# Substitutions in an antibody Fv against a STAS/SEC14 domain-containing protein

The target is a STAS/SEC14 domain-containing protein from Paenibacillaceae.

Target sequence: MFKIEYFPAKNRVVCTVESITMDEVSSYQKEYTEAMKKVKPGFTGLTDLSKGKLFTQEVAVALAPLGEMSVEKGLTKWAYYTGSAVSKMQMKRMFGDIVVSFEKLEDAEAYLNS

Starting Fv, with each chain numbered sequentially: VH: QVQLQESGPGLVKPSETLSLTCTVSGFSIIFYFIHWVRQAPGKGLEWLGVIQASGKTDYNTPFTSRLTISVDTSKNQFSLKLSSVTAADTAVYYCARGYLLVLSHWGQGTLVTVSS VL: EIVLTQSPDFQSVTPKEKVTITCRASQSVFTELHWYQQKPDQSPKLLIKHATTLQSGIPSRFSGSGSGTDFTLTINSLEAEDAATYYCQQGLEYQTTFGQGTKLEIK

Folding the sequences together gives this model.
Amino acid sequence: MFKIEYFPAKNRVVCTVESITMDEVSSYQKEYTEAMKKVKPGFTGLTDLSKGKLFTQEVAVALAPLGEMSVEKGLTKWAYYTGSAVSKMQMKRMFGDIVVSFEKLEDAEAYLNS
Amino acid sequence: QVQLQESGPGLVKPSETLSLTCTVSGFSIIFYFIHWVRQAPGKGLEWLGVIQASGKTDYNTPFTSRLTISVDTSKNQFSLKLSSVTAADTAVYYCARGYLLVLSHWGQGTLVTVSS
Amino acid sequence: EIVLTQSPDFQSVTPKEKVTITCRASQSVFTELHWYQQKPDQSPKLLIKHATTLQSGIPSRFSGSGSGTDFTLTINSLEAEDAATYYCQQGLEYQTTFGQGTKLEIK
């Protein structure tokens, strides 16, 4: 269960994720690619994982190229709102310092707005 | 224009330290990793290690005791030091920009010869 | 360590022919298998990422296929400029590894 929304006023993509199964990967990639057609250079992104389960390695591998696509489209900042220190730590293990994650939403928003 | 350029001495004496610099431009270093890869004459590619803009590193296991990779973010410069070199360390040394482990852009490479 | 074994080590090829190069991983790398071309005295150049995705600026005669442990690079109509050494690389784990290389020469 996921939702991908583009907010033109802020030039921001928001991904809300509870889970992504391997059956859903293709749908997620398609919707994300459609959002990338709408963004303008300098856009920011937020992934809300606060109600989410961690990705399996197979899903994480399949979705990683979307991050590369985003940088090529002019991404300037992306924040992951994890809601927990455990989830924040696992995001760092998977993606290193390319991923900037926060336990609290207001901290993620402050980072994106700075 | 994404650019990476290696520089350093082309000749290093055995037992000394090989020291190279990679200067980068045309991209934000916070979204990418910088990798070092070498190639001995007539041989294949050998991955040495990687550094993130934070300074966090990961080294290929055989090199962990001799290799240091560092970054100066104010200069967009990455450094490689390989200590206690032998003739087996003679190679062309590359730096490359990676989105994670996808090495999309490479420097021109610099030949380092280890000889007395 | 994930070992990548390429086949063949060397191939003498004729222009306009279809050429295939294989890469086998010692364990599954899912789709995290990348292909590089290296011409004599030049830096490696990324051709294919994530097993099948053509890098920007690479001619469409190049394609990649496979997942898991068995991967193929295909050149559908070989051109003389394609004479080079080709490497596969697994991008799944930080101890990333390269295959031993496949050298293509023009007959």
């Amino acid at each position: 269960m996921f939702k991908i929304e583009y907010f033109p006023a802020k030039n921001r993509v928001v991904c809300t994720v509870e889970s992504i199964t391997m059956d859903e990967v293709s749908s997620y990639q398609k919707e994300y690619t459609e959002a990338m057609k709408k963004v303008k250079p300098g856009f920011t992104g937020l992934t809300d994982l606060s109600k989410g389960k961690l990705f399996t390695q197979e899903v994480a591998v399949a979705l990683a190229p979307l991050g590369e696509m985003s940088v090529e489209k002019g991404l300037t900042k992306w924040a992951y709102y994890t809601g927990s220190a455990v989830s924040k730590m696992q995001m760092k293990r998977m993606f290193g310092d390319i991923v900037v994650s926060f336990e609290k939403l207001e901290d993620a928003e402050a980072y994106l707005n700075s | 224009q994404v650019q990476l350029q290696e520089s350093g001495p082309g000749l290093v004496k055995p037992s000394e330290t090989l020291s190279l610099t990679c200067t980068v431009s045309g991209f934000s270093i916070i979204f990418y990793f910088i990798h070092w890869v070498r190639q001995a004459p007539g041989k294949g590619l050998e991955w040495l290690g990687v550094i993130q803009a934070s300074g966090k590193t990961d080294y290929n296991t055989p090199f962990t005791s001799r290799l240091t990779i560092s970054v100066d973010t104010s200069k967009n410069q990455f450094s490689l030091k390989l200590s206690s070199v032998t003739a087996a360390d003679t190679a062309v040394y590359y730096c490359a920009r990676g989105y994670l482990l996808v090495l999309s852009h490479w420097g021109q490479g610099t030949l380092v010869t280890v000889s007395s | 360590e994930i070992v990548l074994t390429q086949s063949p080590d060397f191939q003498s090829v004729t222009p306009k022919e279809k050429v295939t190069i294989t890469c086998r991983a010692s364990q599954s790398v899912f789709t995290e298998l990348h292909w590089y071309q290296q011409k004599p005295d030049q830096s490696p150049k990324l051709l294919i990422k994530h097993a099948t995705t053509l890098q920007s600026g690479i001619p469409s005669r190049f394609s990649g296929s496979g997942s898991g442990t068995d991967f193929t690079l295909t050149i559908n109509s070989l051109e003389a400029e394609d004479a080079a050494t080709y490497y596969c690389q697994q991008g799944l784990e930080y101890q990333t590894t390269f295959g031993q290389g496949t050298k293509l020469e023009i007959k």

All structures and effects described here are computed rather than measured, and real binding may differ.

## Step 1

Heavy p.Tyr99Arg and light p.Leu92Ser together make predicted affinity much lower. In the starting design, heavy Tyr99 (CDR-H3) lies against target Gly67 and Glu68, and light Leu92 (CDR-L3) against target Gln57. The variant has no reliable modelled placement, and the two effects cannot be separated, so the start remains the working design.

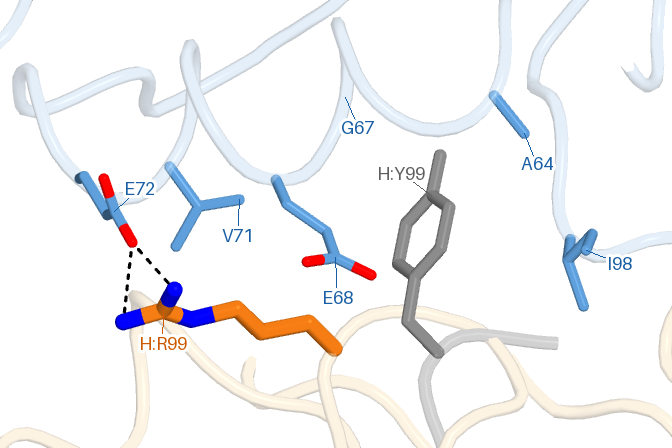
Heavy p.Tyr99Arg, with the old side chain gray, the new one orange, and target residues including Gly67 and Glu68 blue. Each close-up shows one of several predicted models, with close polar atoms joined by dashes; a bond that most other predictions lack is treated as absent in the text.

## Step 2

With heavy p.Tyr99Lys alone, predicted affinity decreases sharply. Lysine could in principle pair with target Glu68, yet no dependable complex emerges. The helix surface at target Gly67, which has no side chain, probably suits a flat ring better than a flexible, charged chain.

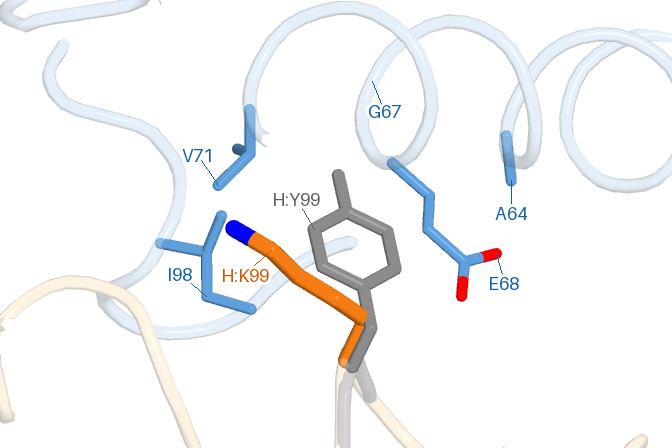
Heavy p.Tyr99Lys overlaid on the earlier pose, near target Gly67 and Glu68.

## Step 3

Heavy p.Tyr99His is computed to be strongly unfavorable. Histidine keeps a ring, but the binding orientation becomes uncertain. Covering target Gly67 and Glu68 may take tyrosine's larger, less polar ring.

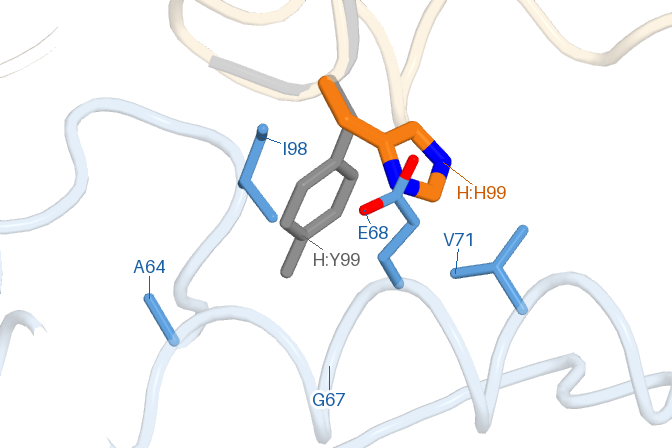
Heavy p.Tyr99His overlaid on the earlier pose, near target Gly67 and Glu68.

## Step 4

The predicted effect of heavy p.Leu100Ala is strongly negative. This CDR-H3 leucine meets Ile98 in a target loop. The variant cannot be placed with confidence, plausibly because a methyl group is too short to maintain that hydrophobic contact.

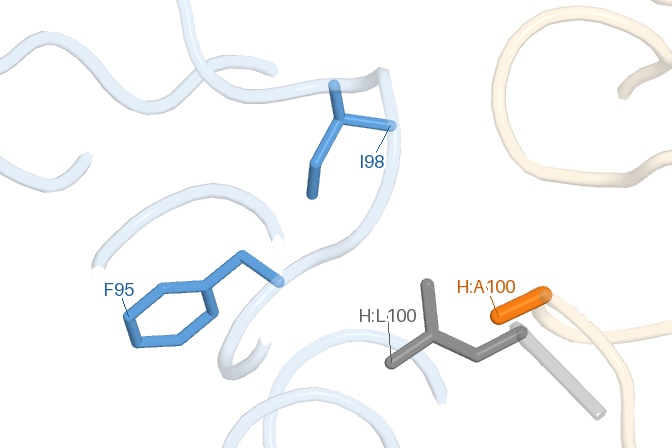
Heavy p.Leu100Ala beside target Phe95 and Ile98.

## Step 5

Combining heavy p.Tyr99Pro with heavy p.Val102Thr gives much lower predicted affinity, and no trustworthy pose. Proline removes the ring facing target Gly67 and Glu68 and constrains the backbone. Heavy Val102 has no consistent target contact, but its replacement could also contribute.

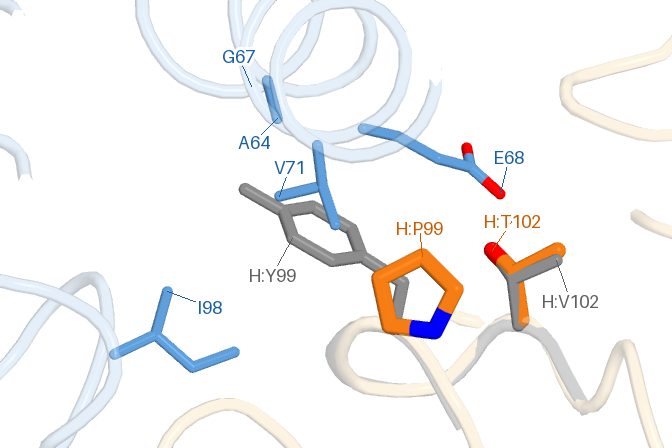
Heavy p.Tyr99Pro and p.Val102Thr overlaid on the earlier pose, near target Gly67 and Glu68.

## Step 6

Heavy p.Gln52Asp with light p.Lys49Arg is computed to be highly unfavorable. Heavy Gln52 (CDR-H2) rests against target Asp97 and hydrogen-bonds to its backbone, while light Lys49, a framework residue, forms a salt bridge with target Glu68. The new contacts are unresolved. Aspartate might repel target Asp97, but either substitution could be responsible.

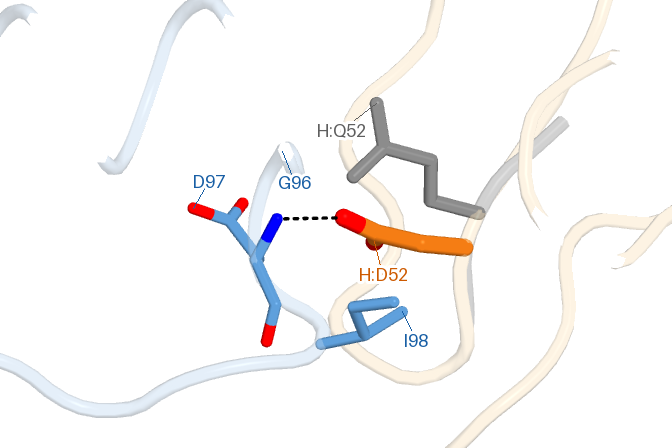
Heavy p.Gln52Asp beside target Gly96, Asp97 and Ile98.

## Step 7

Light p.Lys49Arg by itself greatly decreases predicted affinity. The positive charge remains, yet the docking becomes unreliable, suggesting that the bulkier guanidinium group fits poorly where lysine meets target Glu68. This could account for step 6, leaving the effect of heavy Asp52 unknown.

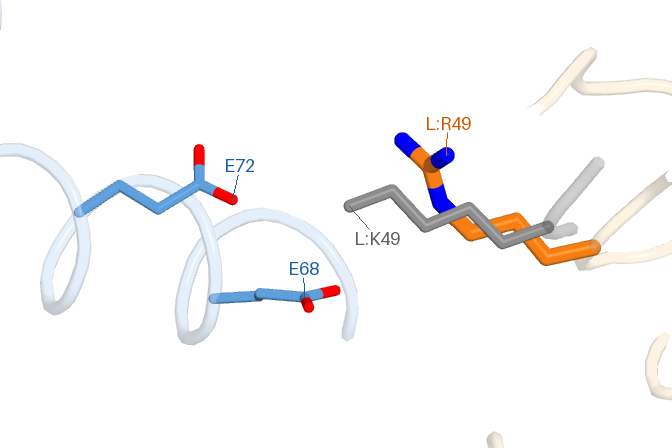
Light p.Lys49Arg beside target Glu68 and Glu72.

## Step 8

Predicted affinity is far lower with heavy p.Tyr32Val. The CDR-H1 tyrosine leans on Val71 in a target helix. The variant yields no convincing complex, perhaps because a short, branched side chain cannot span that distance.

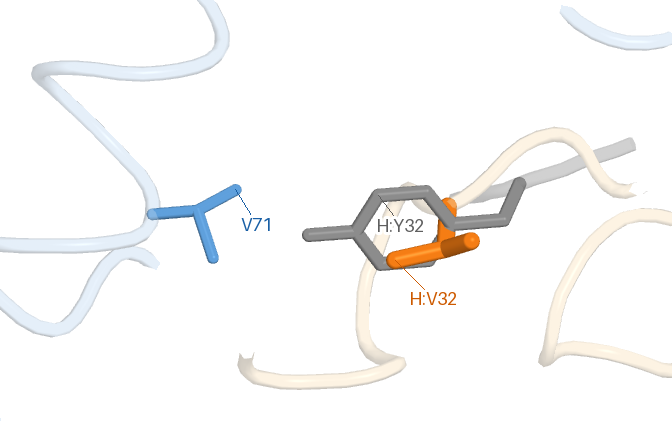
Heavy p.Tyr32Val beside target Val71.

## Step 9

Light p.Phe30Glu has a large negative predicted effect. The CDR-L1 phenylalanine covers target Gln57 and Glu58, whereas the variant's position is uncertain. Losing the ring and bringing a negative charge near target Glu58 are both likely costs.

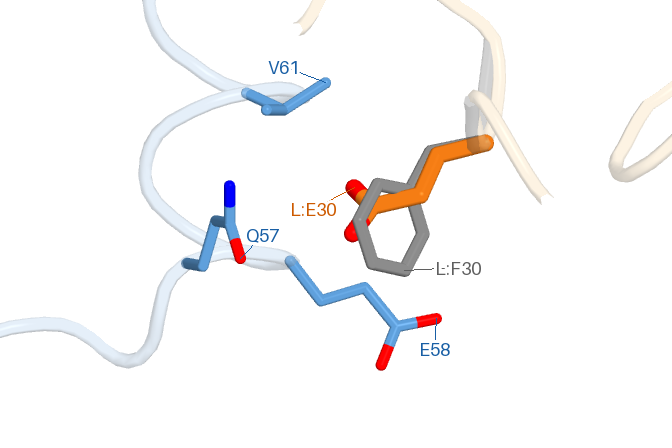
Light p.Phe30Glu overlaid on the earlier pose, near target Gln57, Glu58 and Val61.

## Step 10

When heavy p.Phe31His accompanies heavy p.Tyr32Leu, predicted affinity decreases steeply. Heavy Phe31 contacts target Val71, Leu75 and Thr76, and heavy Tyr32 shares the valine. No reliable pose remains. Smaller side chains may cover this largely nonpolar patch poorly, though neither substitution is isolated.

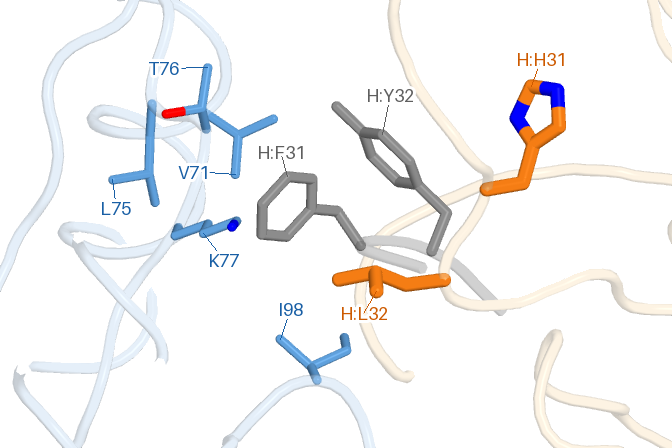
Heavy p.Phe31His and p.Tyr32Leu overlaid on the earlier pose, near target Val71, Leu75 and Thr76.

## Step 11

Heavy p.Ser54Pro is computed to be very unfavorable. The CDR-H2 serine hydrogen-bonds to target Asp97. Proline cannot donate a hydrogen bond and may distort the loop, which could explain why the variant finds no clear placement.

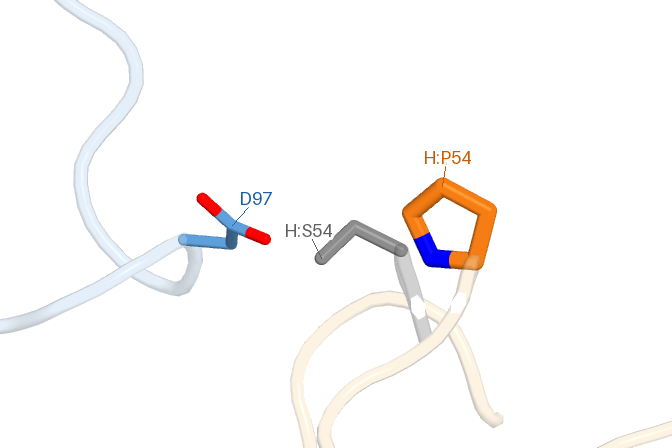
Heavy p.Ser54Pro overlaid on the earlier pose, near target Asp97.

## Step 12

For heavy p.Leu100Thr, predicted affinity is much lower, and the interface is poorly defined. Threonine, like alanine, is shorter and less hydrophobic than leucine, so reaching target Ile98 appears to require more nonpolar bulk.

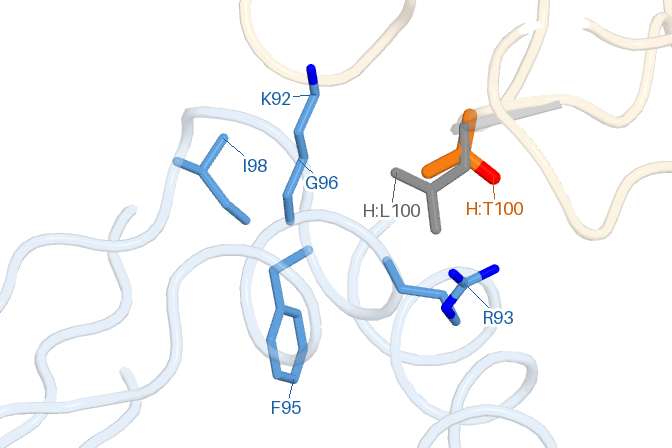
Heavy p.Leu100Thr near target Phe95, Gly96 and Ile98.

## Step 13

Heavy p.Asp58Asn together with heavy p.Val102Ala increases predicted affinity, and both enter the working design. Neither position, in CDR-H2 and CDR-H3 respectively, consistently touches the target before or after. Elsewhere, heavy Gln52 loses its packing against target Asp97, as does heavy Leu100 against target Ile98. The contacts do not explain the gain, and neither substitution can be credited alone.

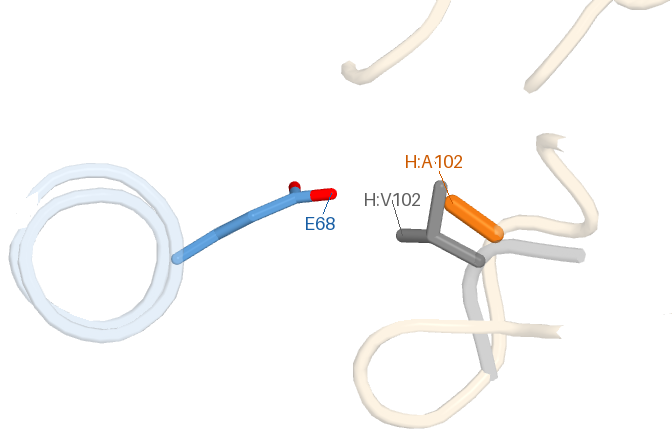
Heavy p.Val102Ala with target Glu68.

## Step 14

The predicted effect of heavy p.Leu100Tyr is strongly negative. In the working design, leucine now sits against target Phe95. Tyrosine holds no stable contact, and heavy Ser54 loses its packing against target Asp97. The longer, polar-tipped ring probably fits this hydrophobic site badly, and leucine stays.

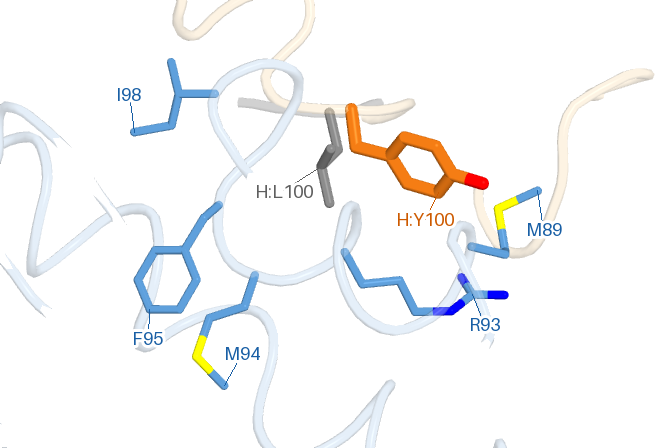
Heavy p.Leu100Tyr near target Met94, Phe95 and Ile98.

## Step 15

With light p.Glu32Ala, predicted affinity is much higher, and the substitution is carried forward. The CDR-L1 glutamate presses against target Val61, which alanine only grazes, and light Leu92 regains contact with target Gln57. The benefit plausibly comes from no longer burying a carboxylate against a nonpolar residue on an already acidic helix.

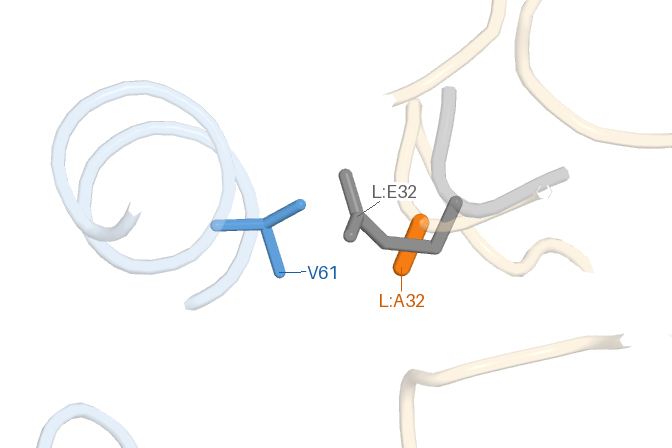
Light p.Glu32Ala beside target Val61.

## Step 16

Heavy p.Tyr32Ile lowers predicted affinity and is not kept. Isoleucine fails to maintain tyrosine's contact with target Val71. As with valine in step 8, an aliphatic side chain seems to lack the ring's reach.

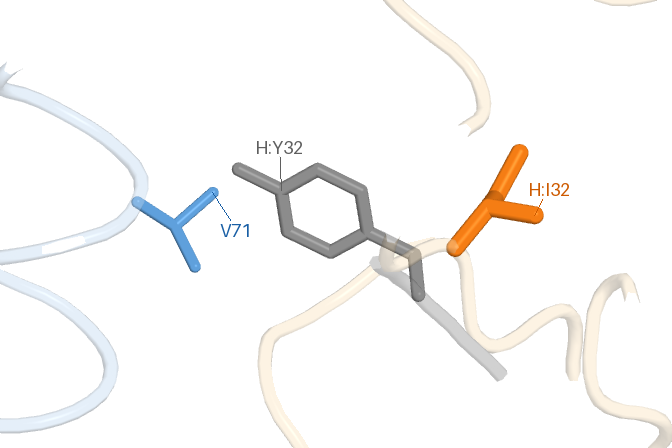
Heavy p.Tyr32Ile beside target Val71.

## Step 17

Light p.Thr96Val is computed to be favorable and joins the working design. Neither side chain at this CDR-L3 position steadily contacts the target, but heavy Gln52 gains packing against target Gly96. Exchanging a hydroxyl for a methyl may act indirectly, through packing within the Fv.

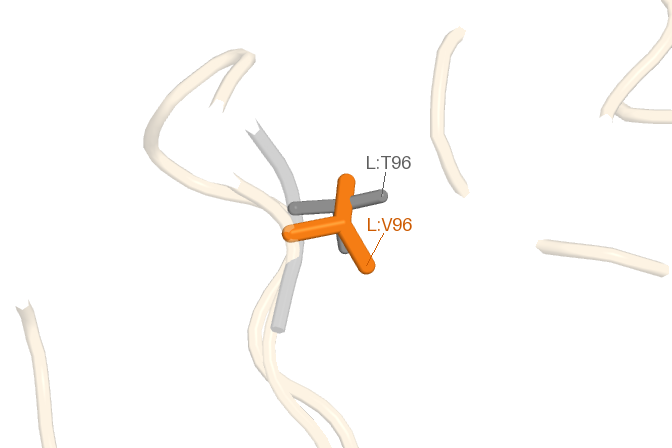
Light p.Thr96Val, with no target residue near enough to draw.

## Step 18

Predicted affinity decreases with heavy p.Leu100Trp, so the working design is unchanged. Tryptophan retains contact with target Phe95 but exchanges target Ile98 for Ala64, while heavy Gln52 loses target Gly96. The large indole may nudge the Fv away from this target loop.

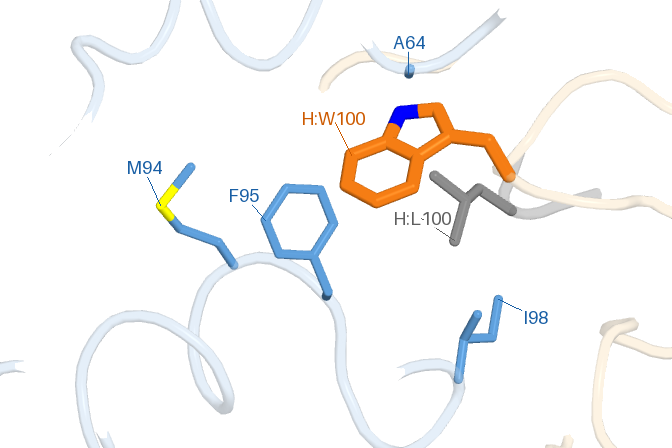
Heavy p.Leu100Trp near target Ala64, Phe95 and Ile98.

## The resulting design

The best design carries heavy p.Asp58Asn and p.Val102Ala with light p.Glu32Ala and p.Thr96Val. Its predicted affinity is much higher than that of the start, and its interface is modelled with confidence.

Final sequence: VH: QVQLQESGPGLVKPSETLSLTCTVSGFSIIFYFIHWVRQAPGKGLEWLGVIQASGKTNYNTPFTSRLTISVDTSKNQFSLKLSSVTAADTAVYYCARGYLLALSHWGQGTLVTVSS VL: EIVLTQSPDFQSVTPKEKVTITCRASQSVFTALHWYQQKPDQSPKLLIKHATTLQSGIPSRFSGSGSGTDFTLTINSLEAEDAATYYCQQGLEYQVTFGQGTKLEIK

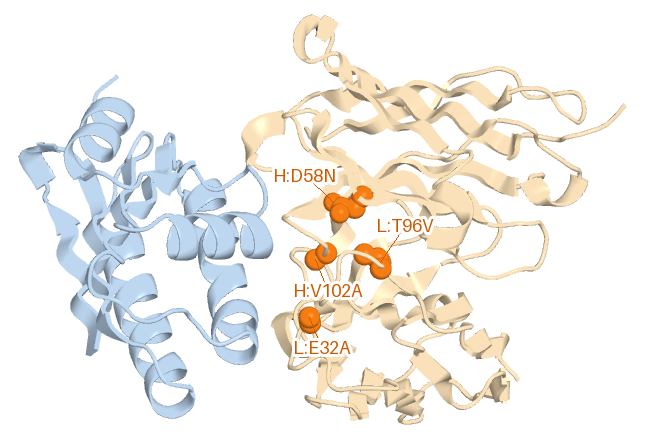
The final complex, with the target pale blue, the binder pale orange, and side chains that differ from the start as orange spheres.

## What this target wants from a binder

The predictions favor aromatic side chains along the target's helical face: light Phe30 on target Gln57, Glu58 and Val61, heavy Tyr99 over target Gly67 and Glu68, and heavy Phe31 and Tyr32 around target Val71. Against target Phe95 and Ile98, they favor a medium-sized hydrophobic residue, with heavy Leu100 outperforming both smaller and larger replacements. Heavy Phe33 on target Ile98, light His50 on target Pro65 and light Leu92 on target Gln57 add packing, though none is varied alone.

The modelled polar anchors are light Lys49, paired with target Glu68, and heavy Gln52 and Ser54, hydrogen-bonded to target Asp97. Light position 32 fares better small and uncharged, and positions without steady target contact also offer predicted gains. The predictions argue against glutamate at light 30 or 32, arginine at light 49, proline at heavy 54, and giving up the tyrosine at heavy 32 or 99.